# An antibody for a helix-and-loop site on a bacterial excinuclease domain

## The site and the starting interface

The most distinctive residue of this site is an aspartate in a short loop between two helices, with alanines, leucines and prolines around it. It offers a binder one negative charge in a largely greasy surface. The target is an excinuclease ABC C subunit domain protein from bacteria, and the binder is an antibody Fv. Every structure and every binding effect here is a computed prediction that may be mistaken.

Target sequence: MSPRRDWNVYMIRCTDGSLYTGIATDVQRRFREHRSGGVRAAKYFRGHHPEGIVFSRKVGSRRSALMVEAKIKKASKQVKEALIADPPLIDPWMPTGCKG

Starting design: VH: QVQLVESGGGVVQPGGSLRLSCAASGFTDKNSFDHWVRQVPGKGLEWVAIIFLPGGLIYYADSVQGRFTISRDNSKKTLFLRMNSLRAEDTAVYYCAKLNLKIASFQYWGQGTLVTVSS VL: DIQMTQSPSTLSASVGDRVTITCRASQGVDNYLAWYQQKPGKAPKLLIYKASSLLSGVPSRFSGSGSGTEFTLTITSLQPEDFATYYCQQQYSGYTFGQGTKVEIK

In silico complex, binder last:
């Protein structure tokens, strides 16, 4: 069995309509940690109740997932909602190999 | 109420160019997920390209990358597909399709326009 | 690329029959799976979105199920207007359609 090494980028919708972006190797486990409100939950969830995972995409390495996460975080809410509605819109942001 | 109408199909020789148009009516949203999907007569469906506005995101199928260009004009009601370096395998009925944001699926389709690439 | 494989390719059925069509993805697509109906000379018509949600106006005899890599479309009592070709389509990564299932009158 291969170890779990693939990182995912994900978005969580909160009850107030806001979106949280993160990375994890196990998105379901990370979501449960956020919902628990314990020390492992992101500080964002102190003011925002997580409702559900609305986007998830396997990326690969942690470094690549962080790069994609940063692009999502910089995007407008309008673009984030578009990614949720039409996930392949993220494909141009995915690692494309060597850029020279 | 809502309607998509393709035009611009026809017969063209290999290596030739053609521009398809898709006129949209009855849509009120500023955001637009505009797609081209094609179908060889009697065969299956192949996605071709997307443009999302206002984000400016454009993405093509590998089979057409570098040869086709998707765009929308300033009127914001017409979608285009410029097809260059056409090949026999590009022969198909071309549909424009719009994704319904709330259901995240291709709810709206035109009737299609036939492109035949033949010597 | 995510490949979508439908089975069967052709299905013969009578009015009133229960029909099941399967769609298998080469990798997980969560619930980003839609089902379309297409009749000759017409554009595809959306039936099911998000794997199991019935589009408003589509008869309740249509239902979808599954998640991840295996999905089914079921018609519980086939009607004359249901003889058509059916396609599944994923949009988790890229946009790919199955090869289609033609439902024919027996």
């Amino acid at each position: 069995m291969s170890p779990r090494r693939d990182w995912n980028v994900y978005m969580i919708r909160c009850t107030d309509g806001s979106l949280y972006t993160g990375i994890a190797t196990d998105v379901q486990r990370r979501f449960r940690e956020h919902r628990s409100g314990g020390v492992r939950a992101a500080k964002y969830f102190r003011g925002h109740h997580p409702e559900g995972i609305v986007f998830s995409r396997k990326v690969g390495s942690r470094r690549s997932a962080l790069m994609v996460e940063a692009k999502i975080k910089k995007a407008s809410k309008q673009v984030k909602e578009a990614l949720i509605a039409d996930p392949p819109l993220i494909d141009p942001w995915m690692p494309t190999g060597c850029k020279g | 109420q809502v309607q998509l109408v393709e035009s611009g199909g026809g017969v063209v020789q290999p290596g030739g160019s053609l521009r398809l148009s898709c006129a949209a009516s009855g849509f009120t949203d500023k955001n637009s997920f505009d797609h081209w999907v094609r179908q060889v007569p009697g065969k299956g469906l192949e996605w071709v390209a997307i443009i999302f506005l206002p984000g400016g995101l454009i993405y093509y199928a590998d089979s057409v990358q570098g040869r086709f260009t998707i765009s929308r004009d300033n009127s914001k009601k017409t979608l285009f597909l410029r097809m260059n370096s056409l090949r026999a395998e590009d022969t198909a009925v071309y549909y424009c399709a719009k994704l319904n944001l709330k259901i995240a699926s291709f709810q709206y389709w035109g009737q299609g326009t036939l492109v035949t690439v033949s010597s | 690329d995510i490949q979508m494989t439908q089975s069967p390719s052709t299905l013969s059925a009578s009015v009133g029959d229960r029909v099941t069509i399967t769609c298998r993805a080469s990798q997980g697509v969560d619930n980003y799976l839609a089902w379309y109906q297409q009749k000759p000379g017409k554009a595809p018509k959306l039936l099911i979105y998000k794997a199991s949600s019935l589009l408003s106006g589509v008869p309740s005899r249509f239902s979808g199920s599954g998640s991840g890599t295996e999905f089914t479309l079921t018609i519980t009592s086939l009607q004359p207007e249901d003889f058509a070709t059916y396609y599944c389509q994923q949009q988790y990564s890229g946009y790919t359609f199955g090869q289609g299932t033609k439902v024919e009158i027996k």

Numbering is sequential along each chain. The aspartate is target D86. In the starting design, heavy-chain H35 and light-chain Y95 hydrogen-bonded to it, while heavy-chain F33 and L99 lay against it. Heavy-chain I50, F52 and L57 covered target L89, and light-chain Y32 and Q91 met target P87 and P88.

## CDR-H2, CDR-H3 and the light-chain loop

The first design carried heavy-chain Y59H + A104I. Y59, in CDR-H2, lay on target P88 and D91 and hydrogen-bonded to D91; A104, in CDR-H3, rested on target A85. The pair was predicted to be neutral, so the parent stayed as it was. H59 shifted to D91 and P92, and I104 still sat on A85. The lost hydrogen bond was perhaps offset by the larger side chain at 104.

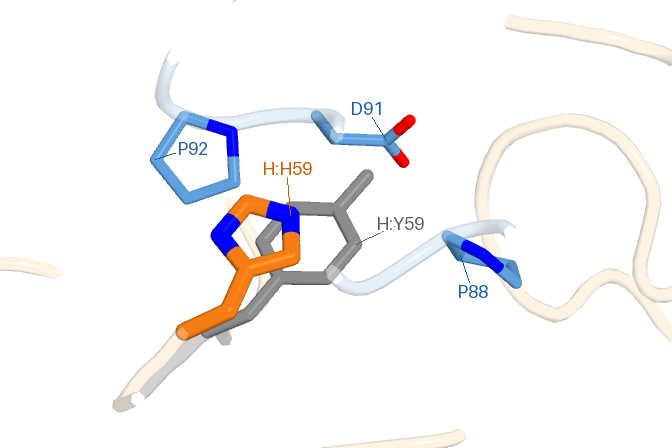
Close-up of heavy-chain Y59H near target P88, D91 and P92, with the old side chain gray, the new one orange and the target's residues blue. These views use one predicted model apiece and draw its polar contacts as dashes; some don't hold up in repeat predictions, and the text doesn't count them.

The next design combined heavy-chain F33E + light-chain G94N + light-chain Y95I. F33 packed against target A82, D86 and L89, G94 hydrogen-bonded to D91 through its own backbone, and Y95 both hydrogen-bonded to D86 and covered P88. The set was predicted to destabilize the complex severely, and the parent was kept. The model gave no reliable placement, so there were no new contacts to read. A glutamate facing D86 would probably be repelled, though the three effects cannot be separated.

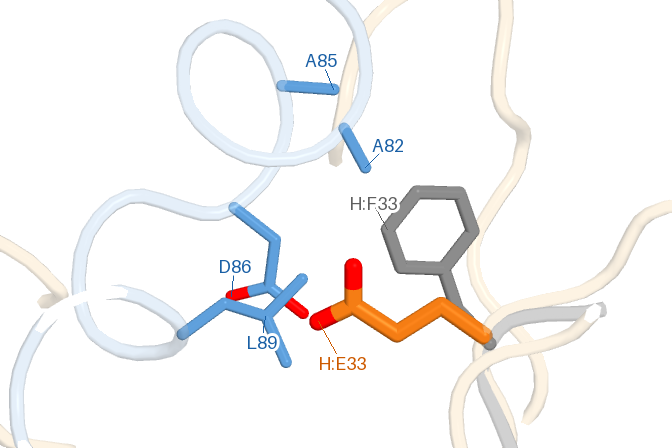
Close-up of heavy-chain F33E, laid onto the earlier design's pose, with target A82, A85, D86 and L89.

Then came heavy-chain P54T + heavy-chain A104V + light-chain G94Y. P54 sat on target Q78, A104 on A85, and G94 held its backbone hydrogen bond to D91. This was expected to hurt by a large margin, leaving the parent in place. No dependable pose emerged. Tyrosine's bulk in place of glycine may have been one problem.

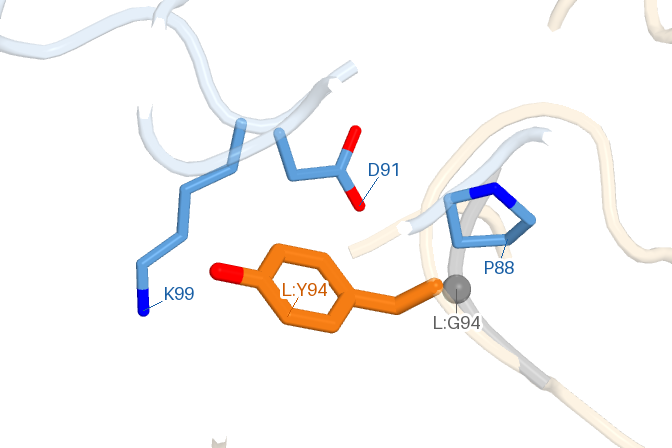
Close-up of light-chain G94Y with target P88, D91 and K99.

Another design tested heavy-chain G55K + light-chain Y92A + light-chain G94N. G55 only grazed target V79, Y92 made slight contact with S56, R57, K58, P87 and P88, and G94 was bonded to D91 as before. The combination was computed to be highly unfavorable, and the parent remained. Again the interface could not be placed with confidence. A charged lysine beside greasy V79 is a plausible contributor.

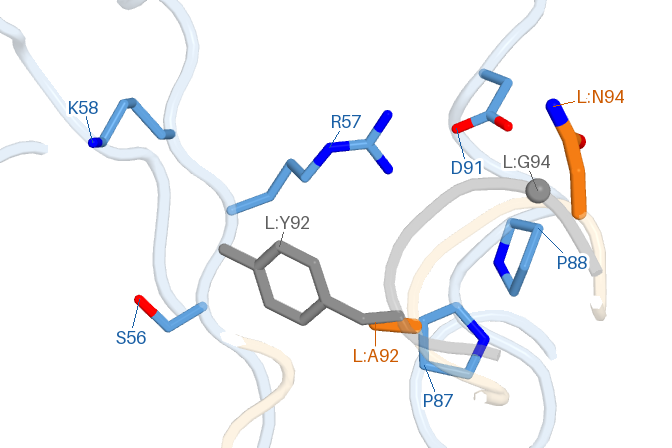
Close-up of light-chain Y92A and G94N, laid onto the earlier design's pose, with target S56, R57, K58, P87, P88 and D91.

## The helix face and the light-chain contact with D86

Heavy-chain G55M + light-chain Y95H changed one residue that barely met V79 and another that bonded to D86 and lay on D86 and P88. Together they were predicted to stabilize the complex, and both were carried into the new parent. M55 now covered target V79, L83, L89 and W93, while H95 kept the D86 hydrogen bond and the P88 contact. Light-chain Y32 gained a hydrogen bond to the backbone of S56, although heavy-chain Y59 lost its bond to D91. The likeliest reason is the greasy surface methionine adds where glycine had no side chain.

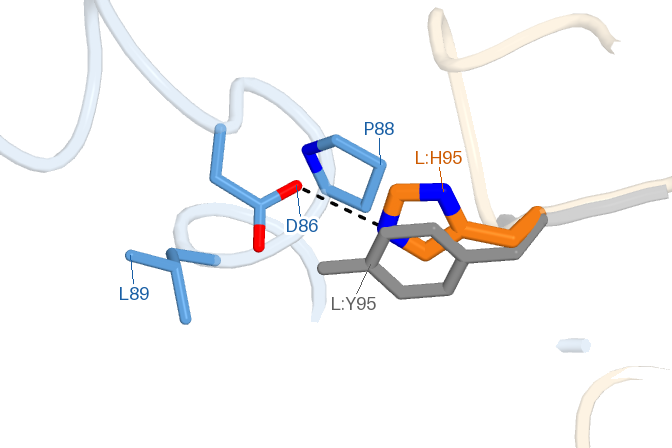
Close-up of light-chain Y95H with target D86, P88 and L89.

The following design held light-chain Q91E + G94S. Q91 rested on target P88, and G94 kept its backbone hydrogen bond to D91. The outcome was computed to be strongly unfavorable, so the parent was unchanged. S94 retained that bond and added one from its side chain, yet E91 merely skimmed P87 and P88. A second negative charge near D86 and D91 probably cost more than serine returned.

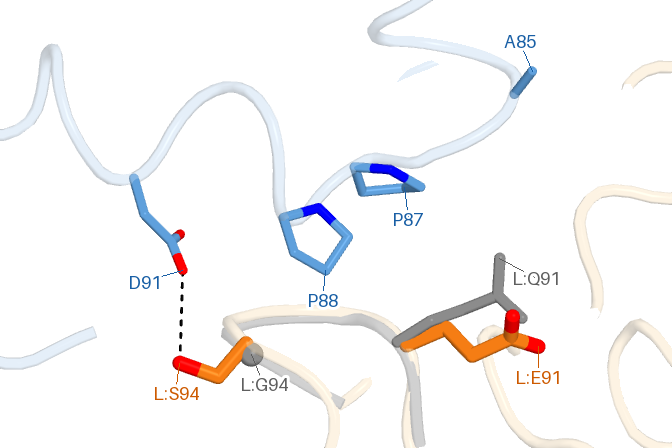
Close-up of light-chain Q91E and G94S with target A85, P87, P88 and D91.

## Light-chain Y32 and its surroundings

Heavy-chain L99Y + light-chain Y32W came next. L99 lay against target D86; Y32 hydrogen-bonded to the backbone of S56 and covered P87. The pair was expected to hurt badly, and the parent stood. The model could not settle the interface, so the contacts do not explain the result.

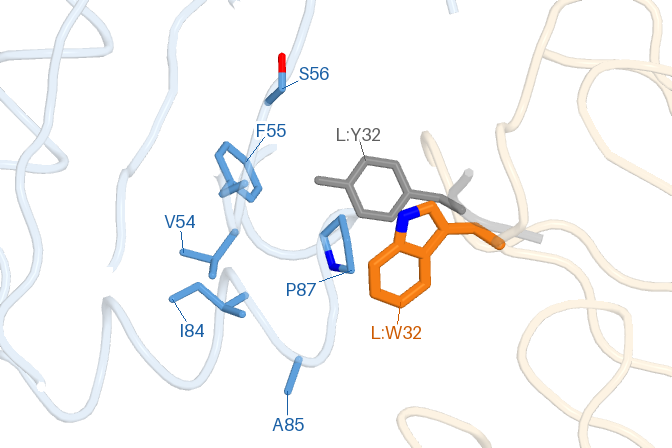
Close-up of light-chain Y32W with target V54, F55, S56, I84, A85 and P87.

Y32W was also tried with a different partner, as heavy-chain N31G + light-chain Y32W. N31 hydrogen-bonded to target Q78. This design was predicted to destabilize the complex, plainly but less drastically, and the parent was retained. G31 only brushed Q78, and W32 still covered P87 without the bond to S56. Light-chain Q91 gained a hydrogen bond to D86, but two lost hydrogen bonds probably outweighed it.

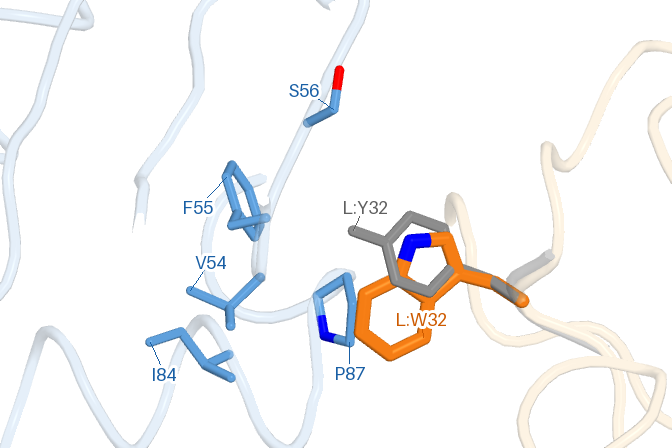
Close-up of light-chain Y32W with target V54, F55, S56, I84 and P87.

Three edits then arrived together: heavy-chain Y59Q + heavy-chain L99F + light-chain H95Y. Y59 was hydrogen-bonded to the backbone of target G100, L99 rested on D86, and H95 bonded to D86 while covering P88. The set was computed to be favorable, and all three edits joined the new parent. Y95 kept the D86 bond and now also lay on that residue, as did F99, while Q59 touched its neighbors only lightly. Y32 hydrogen-bonded to the backbone of I84. Heavy-chain F33 lost its contacts, so the gain was not uniform; larger aromatic surface around D86 may account for it.

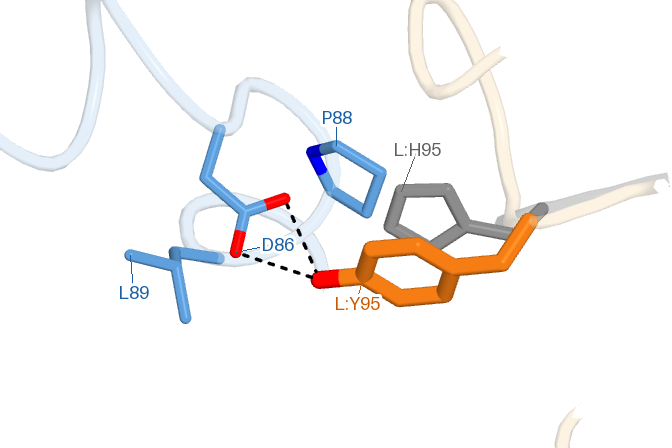
Close-up of light-chain H95Y with target D86, P88 and L89.

On this parent, heavy-chain Q59Y + light-chain Y32F + light-chain Q91E was tested. Q59 made light contact with target P88, D91 and P92, Y32 bonded to the I84 backbone and lay on A85 and P87, and Q91 bonded to the backbone of A85. The triple was predicted to destabilize the complex heavily, and the parent was kept. F32 held only P87, and E91 sat close to D86, where like charges would be expected to repel.

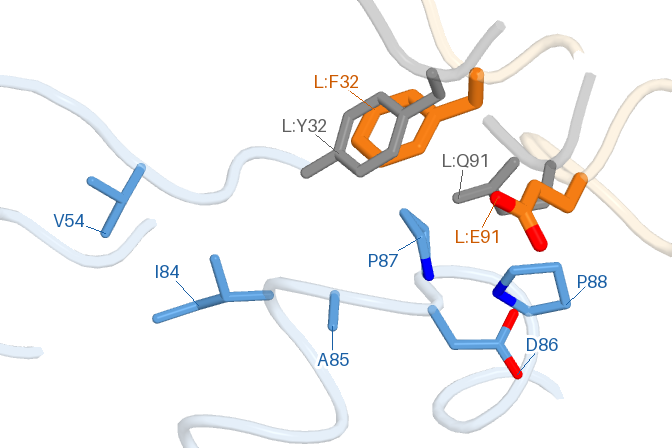
Close-up of light-chain Y32F and Q91E with target V54, I84, A85, D86, P87 and P88.

Light-chain Y32F + G94S paired the same phenylalanine with a serine at 94, where glycine only skimmed target P88. It was expected to hurt greatly, and the parent did not change. F32 again kept P87 alone, S94 touched P88 and D91 faintly, and Q91 lost its bond to A85. Phenylalanine cannot replace tyrosine's hydroxyl, a likely part of the loss.

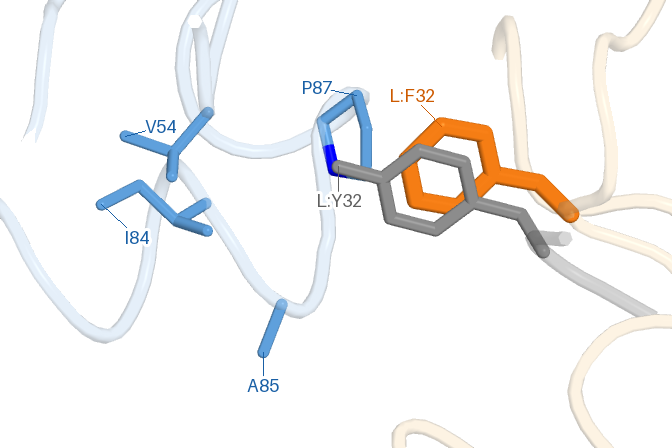
Close-up of light-chain Y32F with target V54, I84, A85 and P87.

## The greasy center and its edges

Heavy-chain M55L + heavy-chain F99Y + light-chain Y92V altered three loops. M55 covered target V79, L83, L89 and W93, F99 lay on D86, and Y92 lightly touched R57, P87 and P88. The result was computed to be very unfavorable, and the parent survived. Y99 gained a hydrogen bond to the A85 backbone and V92 a backbone bond to R57, but L55 barely met Q78, V79 and A82. Losing methionine's broad contact probably mattered more than the new polar bonds.

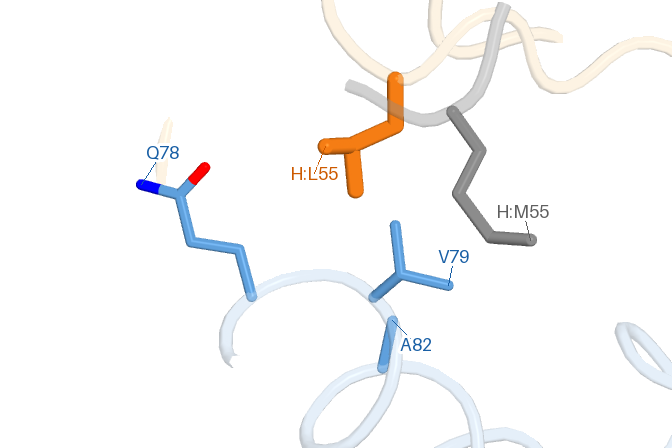
Close-up of heavy-chain M55L, the old binder laid onto the new pose, with target Q78, V79 and A82.

With heavy-chain F52Y + light-chain Y32F, the first residue lay on target A82 and L89, and the second held the I84 backbone, A85 and P87. A large predicted loss followed, and the parent remained. Y52 kept both contacts and F33 regained D86 and L89, while F32 kept only P87. The missing bond to I84 is one candidate, as is a polar hydroxyl in a greasy area.

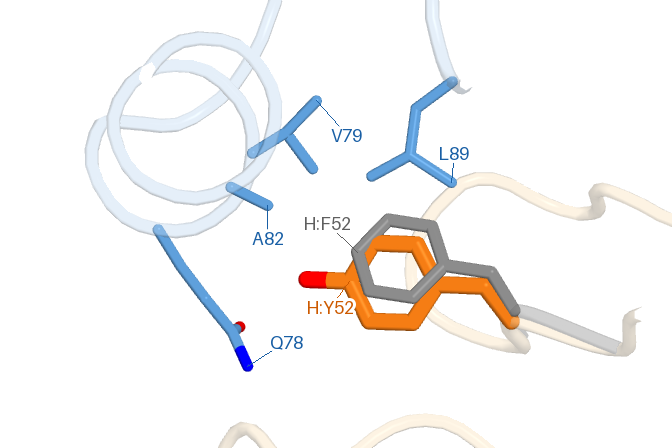
Close-up of heavy-chain F52Y with target Q78, V79, A82 and L89.

Heavy-chain L57I + heavy-chain L101I + light-chain Y95F touched residues resting on L89 and P92, on A82 and A85, and on D86 and P88, the last also hydrogen-bonded to D86. The design was predicted to destabilize the complex severely, so the parent held. No trustworthy pose was returned. Phenylalanine's inability to hydrogen-bond to D86 is a reasonable suspect.

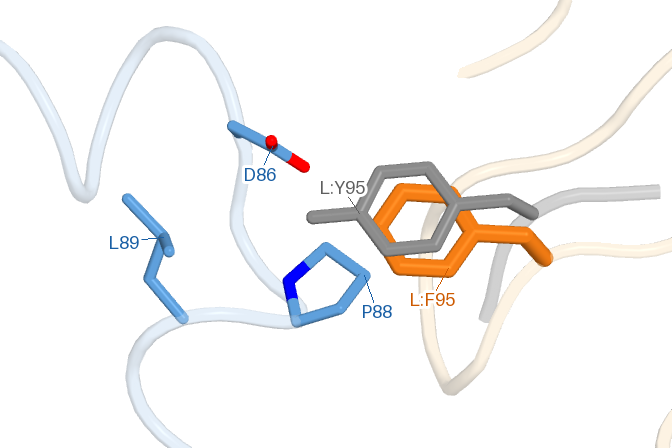
Close-up of light-chain Y95F with target D86, P88 and L89.

Heavy-chain F52M + heavy-chain L101F + light-chain Y92W replaced a residue on A82 and L89, one on A82 and A85, and one lightly touching R57, P87 and P88. It was expected to hurt by a wide margin, and the parent was unchanged. M52 reached V79, A82 and L89, but F101 moved to Q78, E81 and A82, P54 left Q78, and M55 lost L83 and L89. Phenylalanine's extra size may have disturbed the neighboring packing.

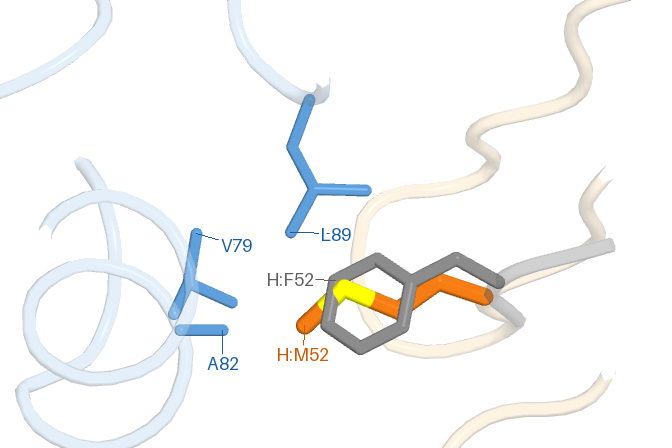
Close-up of heavy-chain F52M with target V79, A82 and L89.

Heavy-chain Q59Y + light-chain Y32F repeated an earlier pairing without the glutamate at 91. Q59 made only light contacts; Y32 bonded to the I84 backbone and covered A85 and P87. The pair was computed to be strongly unfavorable, and the parent stayed. Y59 gained a hydrogen bond to D91, but F32 kept only P87 and Q91 lost its bond to A85. The charge at 91 was therefore not needed for a large loss; the missing tyrosine hydroxyl is again a likely factor.

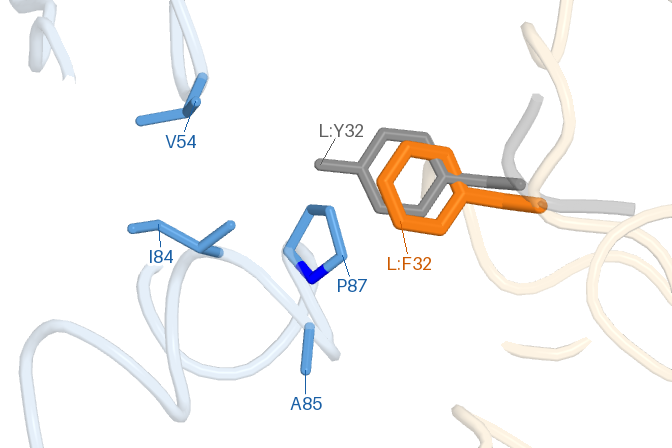
Close-up of light-chain Y32F with target V54, I84, A85 and P87.

Heavy-chain L57E + heavy-chain L101F + light-chain G94P changed residues on L89 and P92, on A82 and A85, and one skimming P88. The set was predicted to destabilize the complex greatly, and the parent was retained. The binder adopted a different pose: E57 formed a salt bridge with target K71, F101 lay on V79 and A82, and P94 had no lasting contact. Putting a charge where leucine had met greasy residues probably contributed.

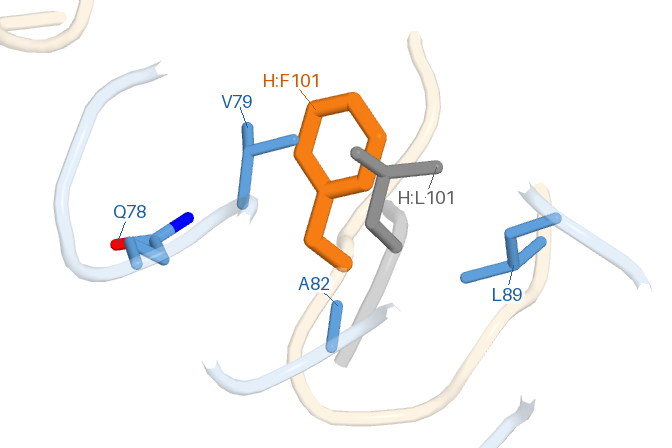
Close-up of heavy-chain L101F, the old binder laid onto the new pose, with target Q78, V79, A82 and L89.

Finally, heavy-chain Q59K + light-chain Y32I + light-chain Y95L replaced the lightly touching glutamine and both bonded tyrosines. It was expected to hurt severely, and the parent stood. The model found no convincing pose. Neither isoleucine nor leucine can supply a tyrosine's ring or hydroxyl, which probably contributed.

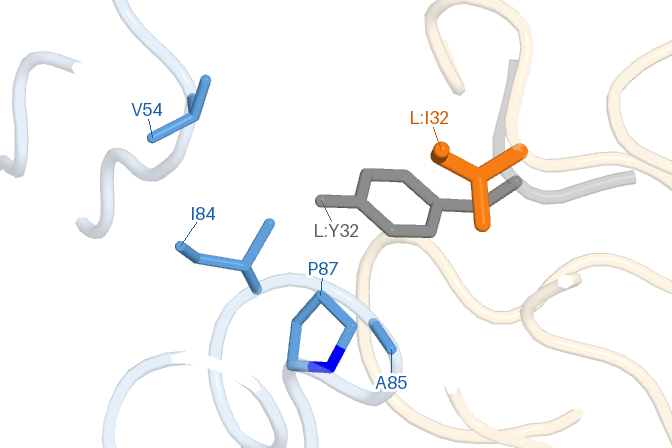
Close-up of light-chain Y32I, laid onto the earlier design's pose, with target V54, I84, A85 and P87.

The best design was therefore the parent that had gained Y59Q, L99F and H95Y. Relative to the start it carries heavy-chain G55M, Y59Q and L99F, with light-chain 95 back to tyrosine. It was predicted to be far better than the start, with moderate confidence in its interface.

Final design: VH: QVQLVESGGGVVQPGGSLRLSCAASGFTDKNSFDHWVRQVPGKGLEWVAIIFLPMGLIQYADSVQGRFTISRDNSKKTLFLRMNSLRAEDTAVYYCAKFNLKIASFQYWGQGTLVTVSS VL: DIQMTQSPSTLSASVGDRVTITCRASQGVDNYLAWYQQKPGKAPKLLIYKASSLLSGVPSRFSGSGSGTEFTLTITSLQPEDFATYYCQQQYSGYTFGQGTKVEIK

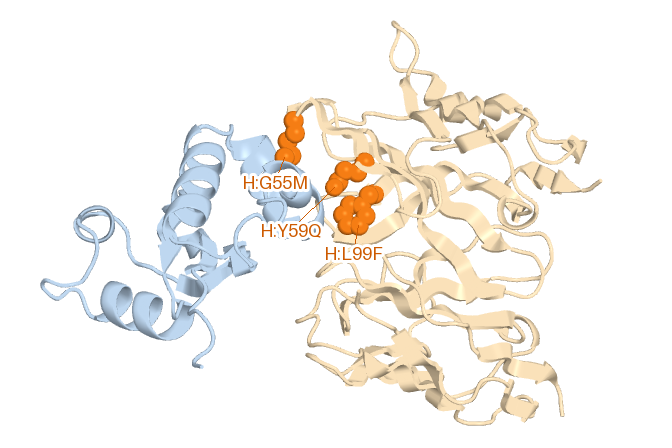
The whole final complex, target pale blue and binder pale orange, with side chains that differ from the start as orange spheres.

## What this target wants from a binder

The predictions favor a greasy heavy-chain surface over the helices. Position 55 is the clearest case: methionine appeared in a gain, while lysine and leucine appeared in large losses. Heavy-chain F52, L57 and L101 are best left alone, since every replacement tried there accompanied a large loss, even similar ones.

Around D86, the predictions favor aromatic residues that can also hydrogen-bond. Light-chain Y95 fits best; histidine was tolerated within a gain, but isoleucine, phenylalanine and leucine all came with large losses. Heavy-chain F99 came with a gain, and tyrosine there with losses. Light-chain Y32 deserves keeping too: tryptophan, phenylalanine and isoleucine all accompanied losses.

Added negative charge is best avoided, above all at light-chain 91 and heavy-chain 33, near the target's own acids. Light-chain G94 also looks intolerant, since none of its four replacements appeared in a successful design. Heavy-chain 59 is less certain: histidine was part of a neutral pair and glutamine part of a gain. Almost all these edits were made in combination, so each lesson is a lead for single-edit tests, not a settled rule.